User: What surface does this 74-residue minibinder cover on its target, 3,4-dihydroxy-2-butanone 4-phosphate synthase from Methanothermobacter thermautotrophicus?

Target: MEIVIMIQEALKALRRGEIVLVFDADNRERETDMIVAAEKIKPEHIRIMRNDAGGLICVPVSWENSEKLGIPYMTDIMEEASGRYPVLGKLSPHDIPYDEKSAFSITVNHRKTFTGITDNDRALTIGELAGICRDDRHESFGDLFRSPGHVTLLRAADGHVLRRGGHTEMSIALMEMAGLTGVAVCCEMMDDRTGNSLSTEDAMKYAREHDLIFMSGAELIESYMEFRS

Starting binder: KPRKKMTDEQAEDTLSYISQRLKGFLRNYGVTLEEFLAGSDSENAQKVRAEFEDALRRVAAIVRRNYILPGEEN

The predicted pose of the binder on its target:
């Protein structure tokens, strides 16, 4: 029996700073992500993500915030630099599926972090990033942060999740529907025992045991279609 | 919430989502677009059709709830 996820309960949970789980129902990625609002980030979220999800902790940034921050796609940086560093041209991801564009941007640390990698430091970096975006202080980004760092930024595509349904855009759609700043935190759920992605069944079990909202990507995107109507 | 006329942008967005859903079903079941459009009777092509028809029904329900359809303006 599948858990029926109400979008309104997911939005309430996000507003409270709770993690929600999103599964890509199309089986293409076969991954469940933990997602939380970046403006609600706490060190406890980082601890939960590294212990219980175990994937890469990334920070989706809306297209609008990404433009204001001036963050590029990493592939654009590599292409521009390939004249000086020819290997970057050879590393081009020309052979990945043509409907899959890398969302990776740059990595950052807030300048007040110590090592940058600890739960406290990553929460500081993420929370301060969400803060400058919420408060429309994007011009301060270069003064407050340094790169490279330990927090990976993902740049959401221009447009919205109906045009591209990746986890990056789904995370931002959730922030928009919740009335939260267009910055999220996500982490893929891995299976410690197999070394592969956590199964949908085990992700649903985790959600039940921890009283977390679990929803499909299709439910999310279709809710967004109605939200934008 | 009052229903309104679907804009060209909203229609294009809806078509993009439908296209993404079909591409996902084709990939998941290992069916080419050519096989699907030709009406293949394979078990996997039948599964793609079933899933795609379900996705279309859900999208259609959203459209009917939220938009004035052609002929309803009077």
């Amino acid at each position: 029996m599948e858990i029926v996820i109400m979008i309104q309960e997911a939005l309430k949970a996000l507003r409270r700073g709770e993690i929600v789980l999103v599964f890509d129902a199309d089986n293409r990625e076969r991954e469940t992500d933990m997602i939380v609002a970046a403006e609600k980030i706490k060190p406890e979220h980082i601890r939960i993500m590294r212990n219980d999800a175990g994937g890469l902790i990334c920070v989706p940034v809306s297209w609008e915030n990404s433009e204001k921050l001036g963050i590029p796609y990493m592939t654009d940086i590599m292409e521009e630099a390939s004249g000086r560093y020819p290997v970057l041209g050879k590393l081009s991801p020309h052979d990945i599926p043509y409907d899959e564009k890398s969302a990776f941007s740059i990595t950052v640390n807030h300048r007040k972090t110590f090592t940058g990698i600890t739960d406290n430091d990553r929460a500081l970096t993420i929370g301060e990033l969400a803060g400058i975006c919420r408060d429309d202080r994007h011009e301060s980004f270069g003064d407050l942060f340094r790169s490279p760092g330990h927090v990976t930024l993902l740049r959401a595509a221009d447009g919205h999740v109906l045009r591209r349904g990746g986890h990056t855009e789904m995370s931002i759609a959730l922030m928009e529907m919740a009335g939260l700043t267009g910055v999220a935190v996500c982490c893929e759920m891995m299976d410690d025992r197999t070394g592969n992605s956590l199964s949908t069944e085990d992700a649903m079990k985790y959600a039940r045991e921890h009283d977390l909202i679990f929803m499909s990507g299709a439910e999310l995107i279709e809710s967004y279609m109605e939200f934008r109507s | 919430k009052p229903r309104k006329k679907m804009t060209d942008e909203q229609a294009e967005d809806t078509l993009s989502y439908i296209s993404q859903r079909l591409k996902g079903f084709l990939r998941n079941y290992g069916v080419t677009l050519e096989e699907f459009l030709a009406g293949s009777d394979s078990e996997n092509a039948q599964k793609v059709r079933a899933e795609f028809e379900d996705a279309l029904r859900r999208v259609a329900a959203i459209v009917r709830r939220n938009y004035i359809l052609p002929g309803e303006e009077n």

Model: It covers the target's C-terminal helix, where nonpolar Ile221 and Met225 lie beside acidic Glu222 and Glu226, along with a basic loop from His160 to Gly165 and a patch around Asp26. The binder's first and third helices supply most contacts. All structures and binding effects here are computed, and none is measured.

User: Rate the binder changes p.Arg58Lys and p.Tyr67His together: helps, hurts, or neutral?

Model: Hurts, by prediction. In the binder's third helix, Arg58 forms a salt bridge with target Glu222, while loop residue Tyr67 rests against target Ser229. Both replacements only graze those partners, and binder Tyr17 also loses hold of Glu222. Either change could be responsible. The starting design remains the current lead.

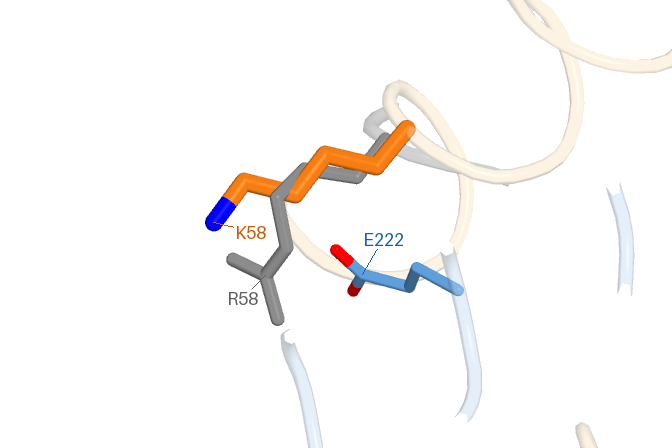
The p.Arg58Lys change beside target Glu222, with the old side chain gray, the new one orange and the target blue. In every panel, a dashed line is a polar contact in that particular model; some don't hold up in repeat predictions, and the text doesn't count them.

User: Is p.Arg21Tyr an upgrade?

Model: No, a predicted downgrade. This first-helix position trades a salt bridge with target Asp26 for a hydrogen bond to target Glu222, while binder Tyr17 loses its own bond to Glu222. A neutral ring probably compensates poorly for the lost charge pair.

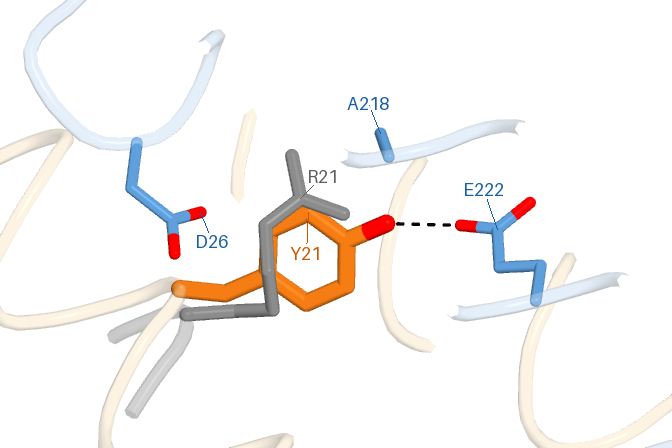
The p.Arg21Tyr change with target Asp26, Ala218 and Glu222.

User: Tell me whether the design with p.Gln20Met and p.Asn28Leu gains or loses affinity.

Model: Neither; predicted affinity is about unchanged. In the first helix, Gln20 hydrogen-bonds to the target backbone at Leu162, Arg163 and Gly165. Methionine instead lies against that loop, perhaps an even trade. Binder position 28 hardly reaches the target with either side chain. Neither change is kept.

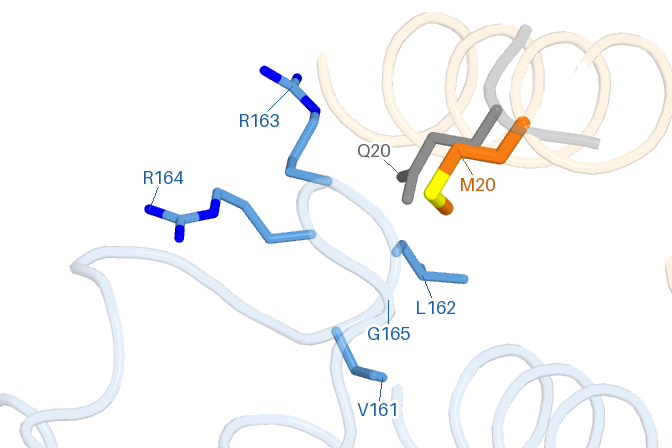
The p.Gln20Met change beside target Val161 through Gly165.

User: Rate p.Lys1Asp with p.Gln20Tyr: helps, hurts, or neutral?

Model: Neutral in the model, so the lead stands. The binder's first residue loses its hydrogen bond to target Ser229. Tyr20 leaves the basic loop to bond with target Asp24 and lean on Asp26, while binder Glu9 pairs with target Arg163. Gains and losses may cancel.

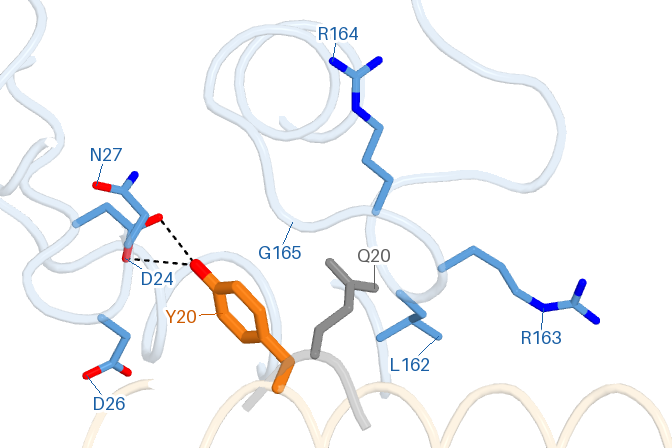
The p.Gln20Tyr change with target Asp24, Asp26, Asn27 and Leu162 through Gly165.

User: Is p.Val59Trp an upgrade?

Model: No, a computed downgrade. Third-helix Val59 sits against target Met225. Tryptophan contacts target Glu222 instead, and binder Tyr17 loses its contacts there. The bulky ring seems to disrupt an arrangement that a small nonpolar side chain suits.

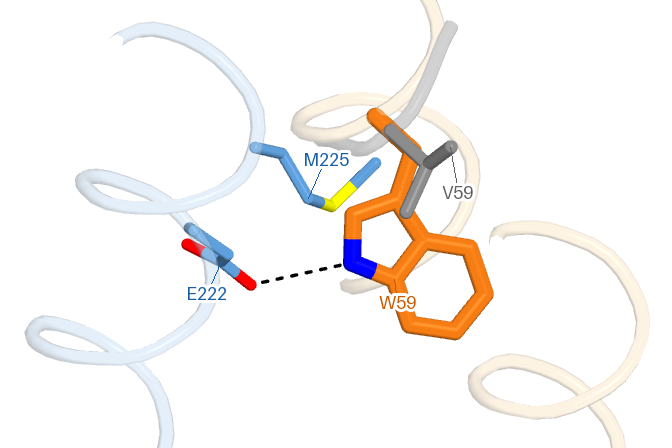
The p.Val59Trp change with target Glu222 and Met225.

User: Does the p.Tyr17Pro design gain or lose affinity?

Model: Neither, as modelled, and it is not kept. Proline retains this first-helix position's contacts with target Leu162, Ile221 and Met225 but loses Glu222. Proline usually strains a helix, so the tolerance is surprising; a new salt bridge from binder Glu9 to target Arg163 may compensate.

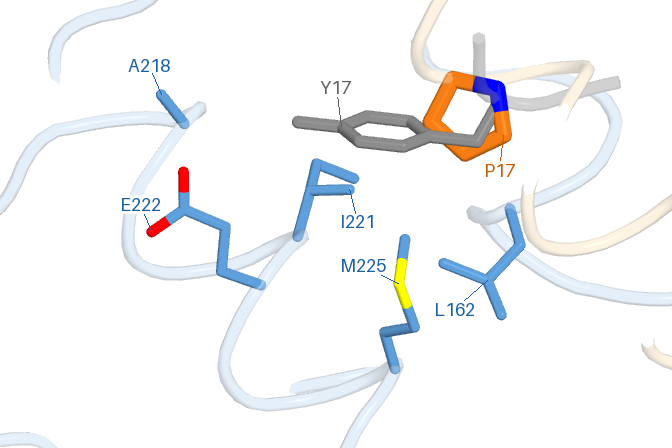
The p.Tyr17Pro change with target Leu162, Ile221, Glu222 and Met225.

User: Rate p.Arg27Lys with p.Asn28Lys: helps, hurts, or neutral?

Model: Helps, by prediction. In the first helix, binder Arg27 sits close to target Arg28, positive against positive, whereas Lys27 forms a salt bridge with target Glu100. Binder Lys28, like the asparagine, only skims the surface. Exchanging repulsion for attraction is a plausible reason, though neither change is isolated. Both enter the current lead.

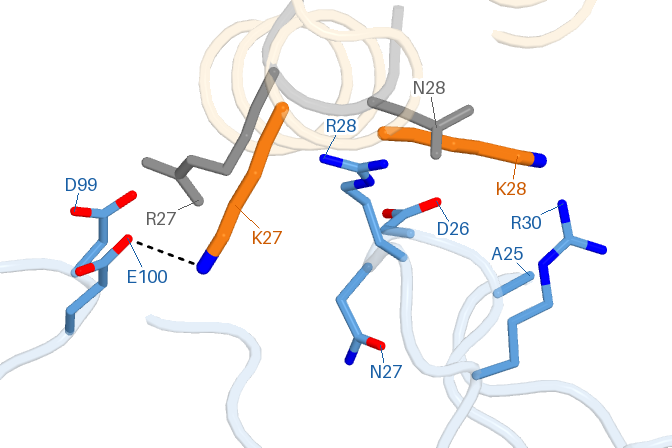
The p.Arg27Lys and p.Asn28Lys changes with target Asp26, Arg28, Arg30 and Glu100.

User: Is p.Lys27Asp with p.Lys28Asp an upgrade?

Model: No, the model makes it a downgrade. Binder position 27 loses its bridge to target Glu100 and finds no stable partner. Asp28 gains a bridge to target Arg30, but binder Ser16 and Gln20 lose contacts with the basic loop. Reversing both charges apparently costs more than it returns.

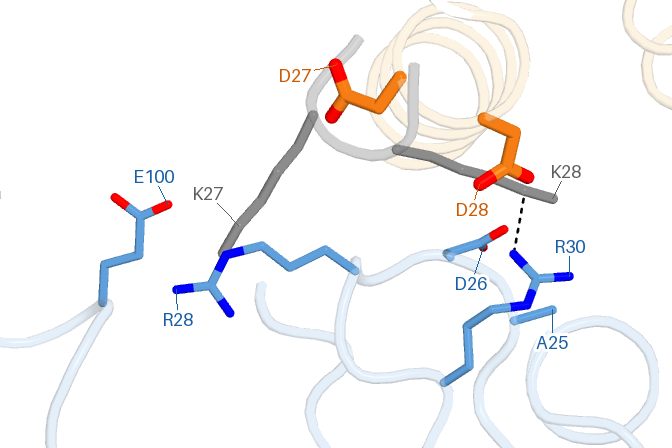
The p.Lys27Asp and p.Lys28Asp changes with target Asp26, Arg28, Arg30 and Glu100.

User: Tell me whether p.Gln20Met alone gains or loses affinity.

Model: Neither; expected affinity stays about level. Glutamine's hydrogen bonds to the target loop's backbone give way to methionine resting on Gly165, which suggests those bonds are replaceable. The current lead keeps Gln20.

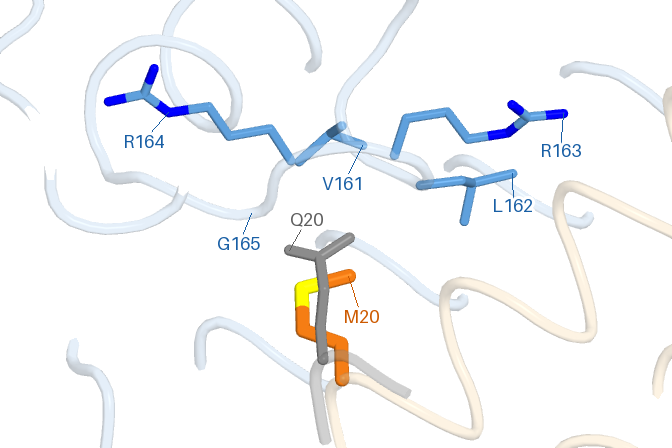
The p.Gln20Met change alongside target Val161 through Gly165.

User: Rate p.Arg21Tyr with p.Gly24Ser: helps, hurts, or neutral?

Model: Hurts, by a large predicted margin. In the current lead, Arg21 bridges to both target Asp26 and Glu222; tyrosine offers only a hydrogen bond to Glu222. One turn along, Ser24 bonds to the target backbone at Asp26 and Asn27, but binder Asp13 loses target His160. The earlier tyrosine result makes removing Arg21 a likely contributor.

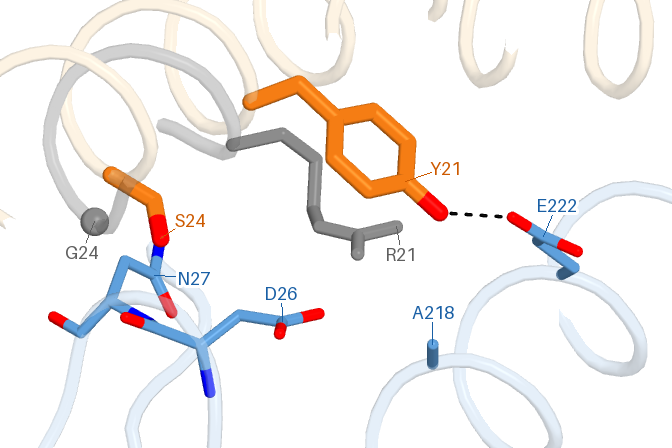
The p.Arg21Tyr and p.Gly24Ser changes with target Asp26, Asn27, Ala218 and Glu222.

User: Is p.Phe25Tyr an upgrade?

Model: Yes, a slight predicted upgrade. First-helix Phe25 only brushes target Asp26, while tyrosine settles against it, as does binder Lys28. A more polar ring may suit this acidic patch, although binder Arg21 loses its bridge to target Glu222. Tyr25 joins the current lead.

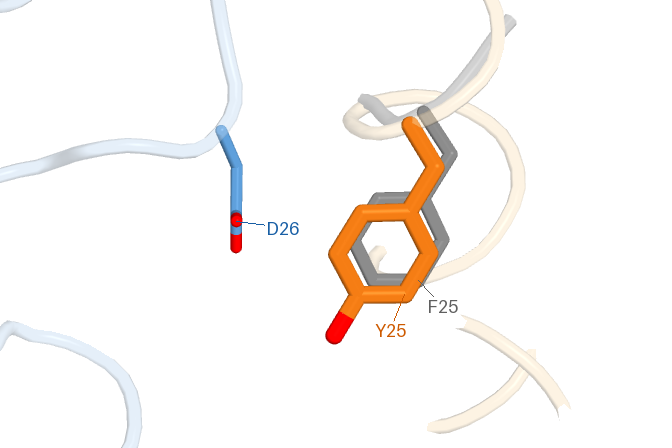
The p.Phe25Tyr change beside target Asp26.

User: Does the design with p.Gln20Asp and p.Asn66His gain or lose affinity?

Model: It loses affinity in the prediction. The shorter Asp20 gives up glutamine's backbone bonds without the packing that methionine supplies. In the third helix, His66 keeps a hydrogen bond to target Glu226 but drops the one to Ser229. Either loss could matter.

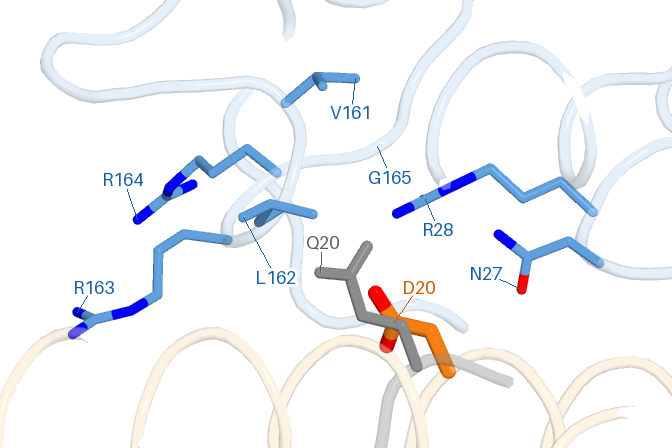
The p.Gln20Asp change with target Asn27, Arg28 and Val161 through Gly165.

User: Rate p.Lys1Asn with p.Arg65His: helps, hurts, or neutral?

Model: Hurts badly, as computed. In the lead, Lys1 bonds to the backbone of target Ser229, and third-helix Arg65 pairs with target Glu226. The altered binder cannot be placed reliably, so its contacts explain nothing. Since an earlier design tolerates losing Lys1, suspicion falls on replacing Arg65 with shorter, mostly uncharged histidine, but that is unproven.

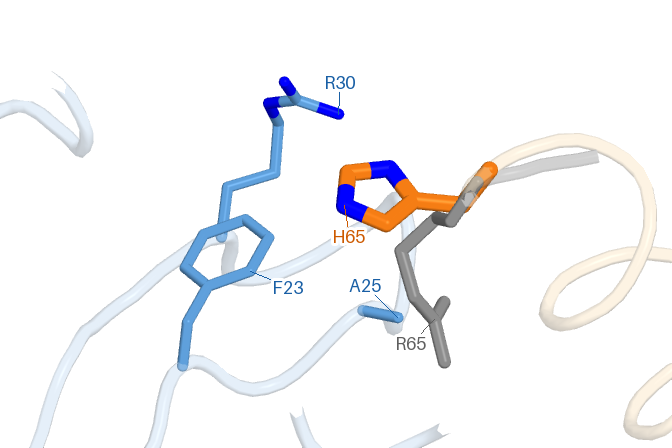
The p.Arg65His change, with the old binder overlaid on the new pose, and target Phe23, Ala25 and Arg30.

User: Is p.Gly24Asn with p.Lys28Ser an upgrade?

Model: No, a modelled downgrade. In the current lead, Lys28 lies against target Ala25 and Asp26 and bonds to the Ala25 backbone, despite repulsion from target Arg30. Serine bonds to Arg30 instead. Binder Asn24 meets Asp26, while binder Tyr25 loses it. The reach of lysine may be missed, or asparagine may crowd the patch.

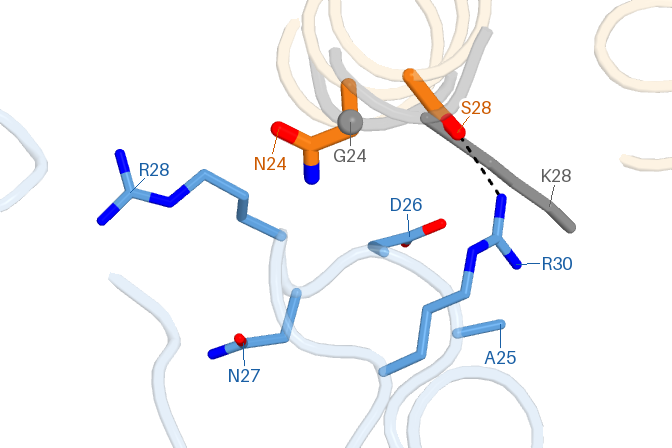
The p.Gly24Asn and p.Lys28Ser changes with target Ala25 through Arg28 and Arg30.

User: Tell me whether p.Gln20Met with p.Tyr25Leu gains or loses affinity.

Model: Neither; computed affinity is about the same, and the lead stays. Met20 replaces hydrogen bonds with packing against target Leu162 and Arg164. Leu25 loses touch with target Asp26, while binder Lys23 gains a bridge to target Asp99, possibly offsetting that.

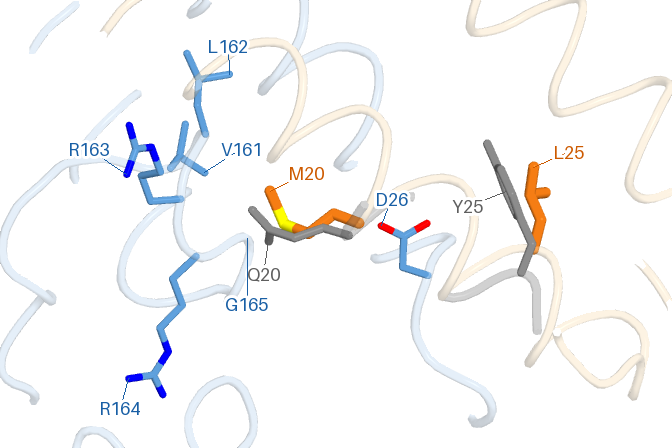
The p.Gln20Met and p.Tyr25Leu changes with target Asp26 and Val161 through Gly165.

User: Rate p.Asp13Trp with p.Tyr25Arg: helps, hurts, or neutral?

Model: Hurts, in the model. First-helix Asp13 hydrogen-bonds to target His160 and forms a salt bridge with Arg163. Tryptophan covers the same loop but makes neither bond. Binder Arg25 adds a bridge to target Asp26, so losing the acid seems the likelier cause, though the two changes are not separated.

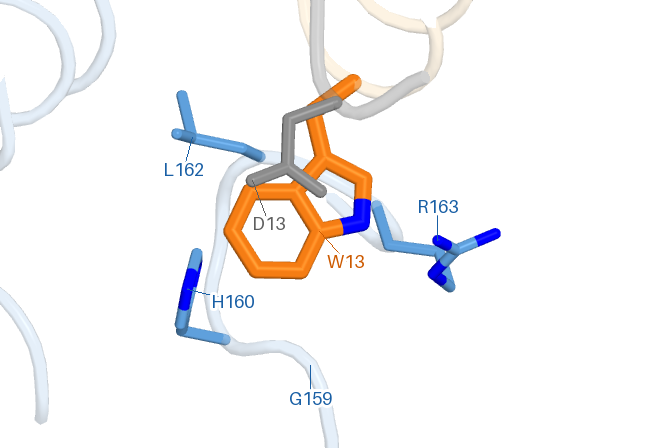
The p.Asp13Trp change with target Gly159, His160, Leu162 and Arg163.

User: Is p.Thr14Ile with p.Gln20Met an upgrade?

Model: Yes, a slight upgrade by prediction. First-helix Thr14 has no lasting target contact, whereas isoleucine reaches target Met225, extending the nonpolar contact. Met20 gives up the backbone bonds and rests on target Arg164 and Gly165. Because p.Gln20Met alone is neutral on an earlier lead, Ile14 probably supplies the gain. Both carry forward.

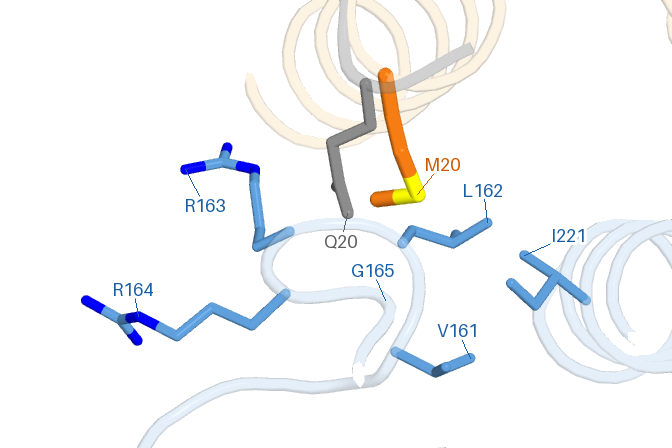
The p.Gln20Met change with target Val161 through Gly165 and Ile221.

User: Does the p.Gly24Ser design gain or lose affinity?

Model: Neither; predicted affinity hardly moves, and glycine stays. Serine turns a glancing contact with target Asp26 into a hydrogen bond to its backbone, while binder Ser16 slips off target Arg163. This suggests serine alone does not explain the large loss seen alongside p.Arg21Tyr.

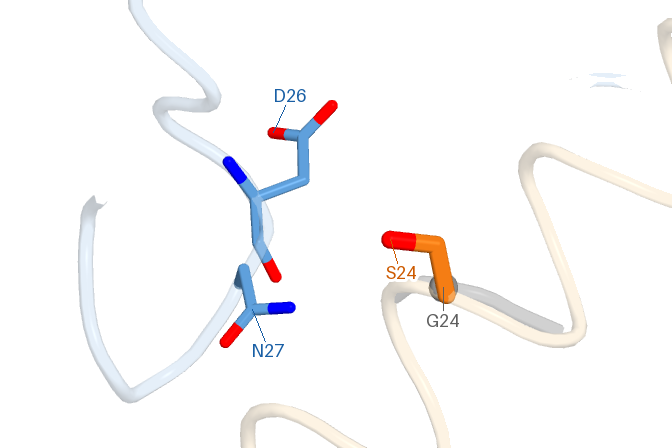
The p.Gly24Ser change with target Asp26 and Asn27.

User: Which design comes out best overall?

Model: The one carrying p.Thr14Ile, p.Gln20Met, p.Phe25Tyr, p.Arg27Lys and p.Asn28Lys. It is predicted to be far better than the start, with moderate confidence in its interface.

Final binder: KPRKKMTDEQAEDILSYISMRLKGYLKKYGVTLEEFLAGSDSENAQKVRAEFEDALRRVAAIVRRNYILPGEEN

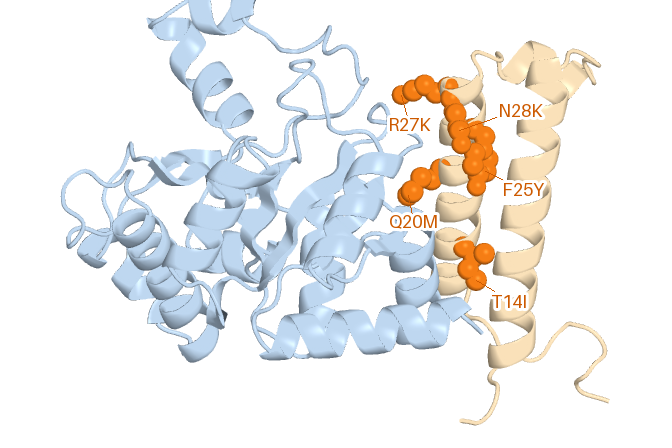
The final complex, with the target pale blue, the binder pale orange and side chains that differ from the start as orange spheres.

User: What does this target want from a binder?

Model: The predictions favor a nonpolar center surrounded by matched charges. Binder Ile14, Tyr17, Val59 and Ile62 gather around target Met225. Acidic binder Glu12 and Asp13 meet target Arg163, while binder Arg21, Arg58 and Arg65 pair with target Asp26, Glu222 and Glu226, respectively. Binder Asn66 and Tyr67 hold the target's C-terminal end.

Lysines at binder positions 27 and 28 are favored as a pair, although in the final design Lys27 bonds to the backbone of target Tyr98 rather than pairing with Glu100. Tyrosine has a slight edge over phenylalanine at binder position 25, and position 20 accepts either glutamine's hydrogen bonds or methionine's packing.

The clearest things to avoid in the binder are tyrosine at 21 and bulky tryptophan at 59. Paired changes also argue, less directly, against aspartates at 20, 27 and 28, and against replacing Asp13, Arg58 or Arg65. A new hydrogen bond or salt bridge often comes at the expense of another, so the predictions favor additions that leave the main contacts in place.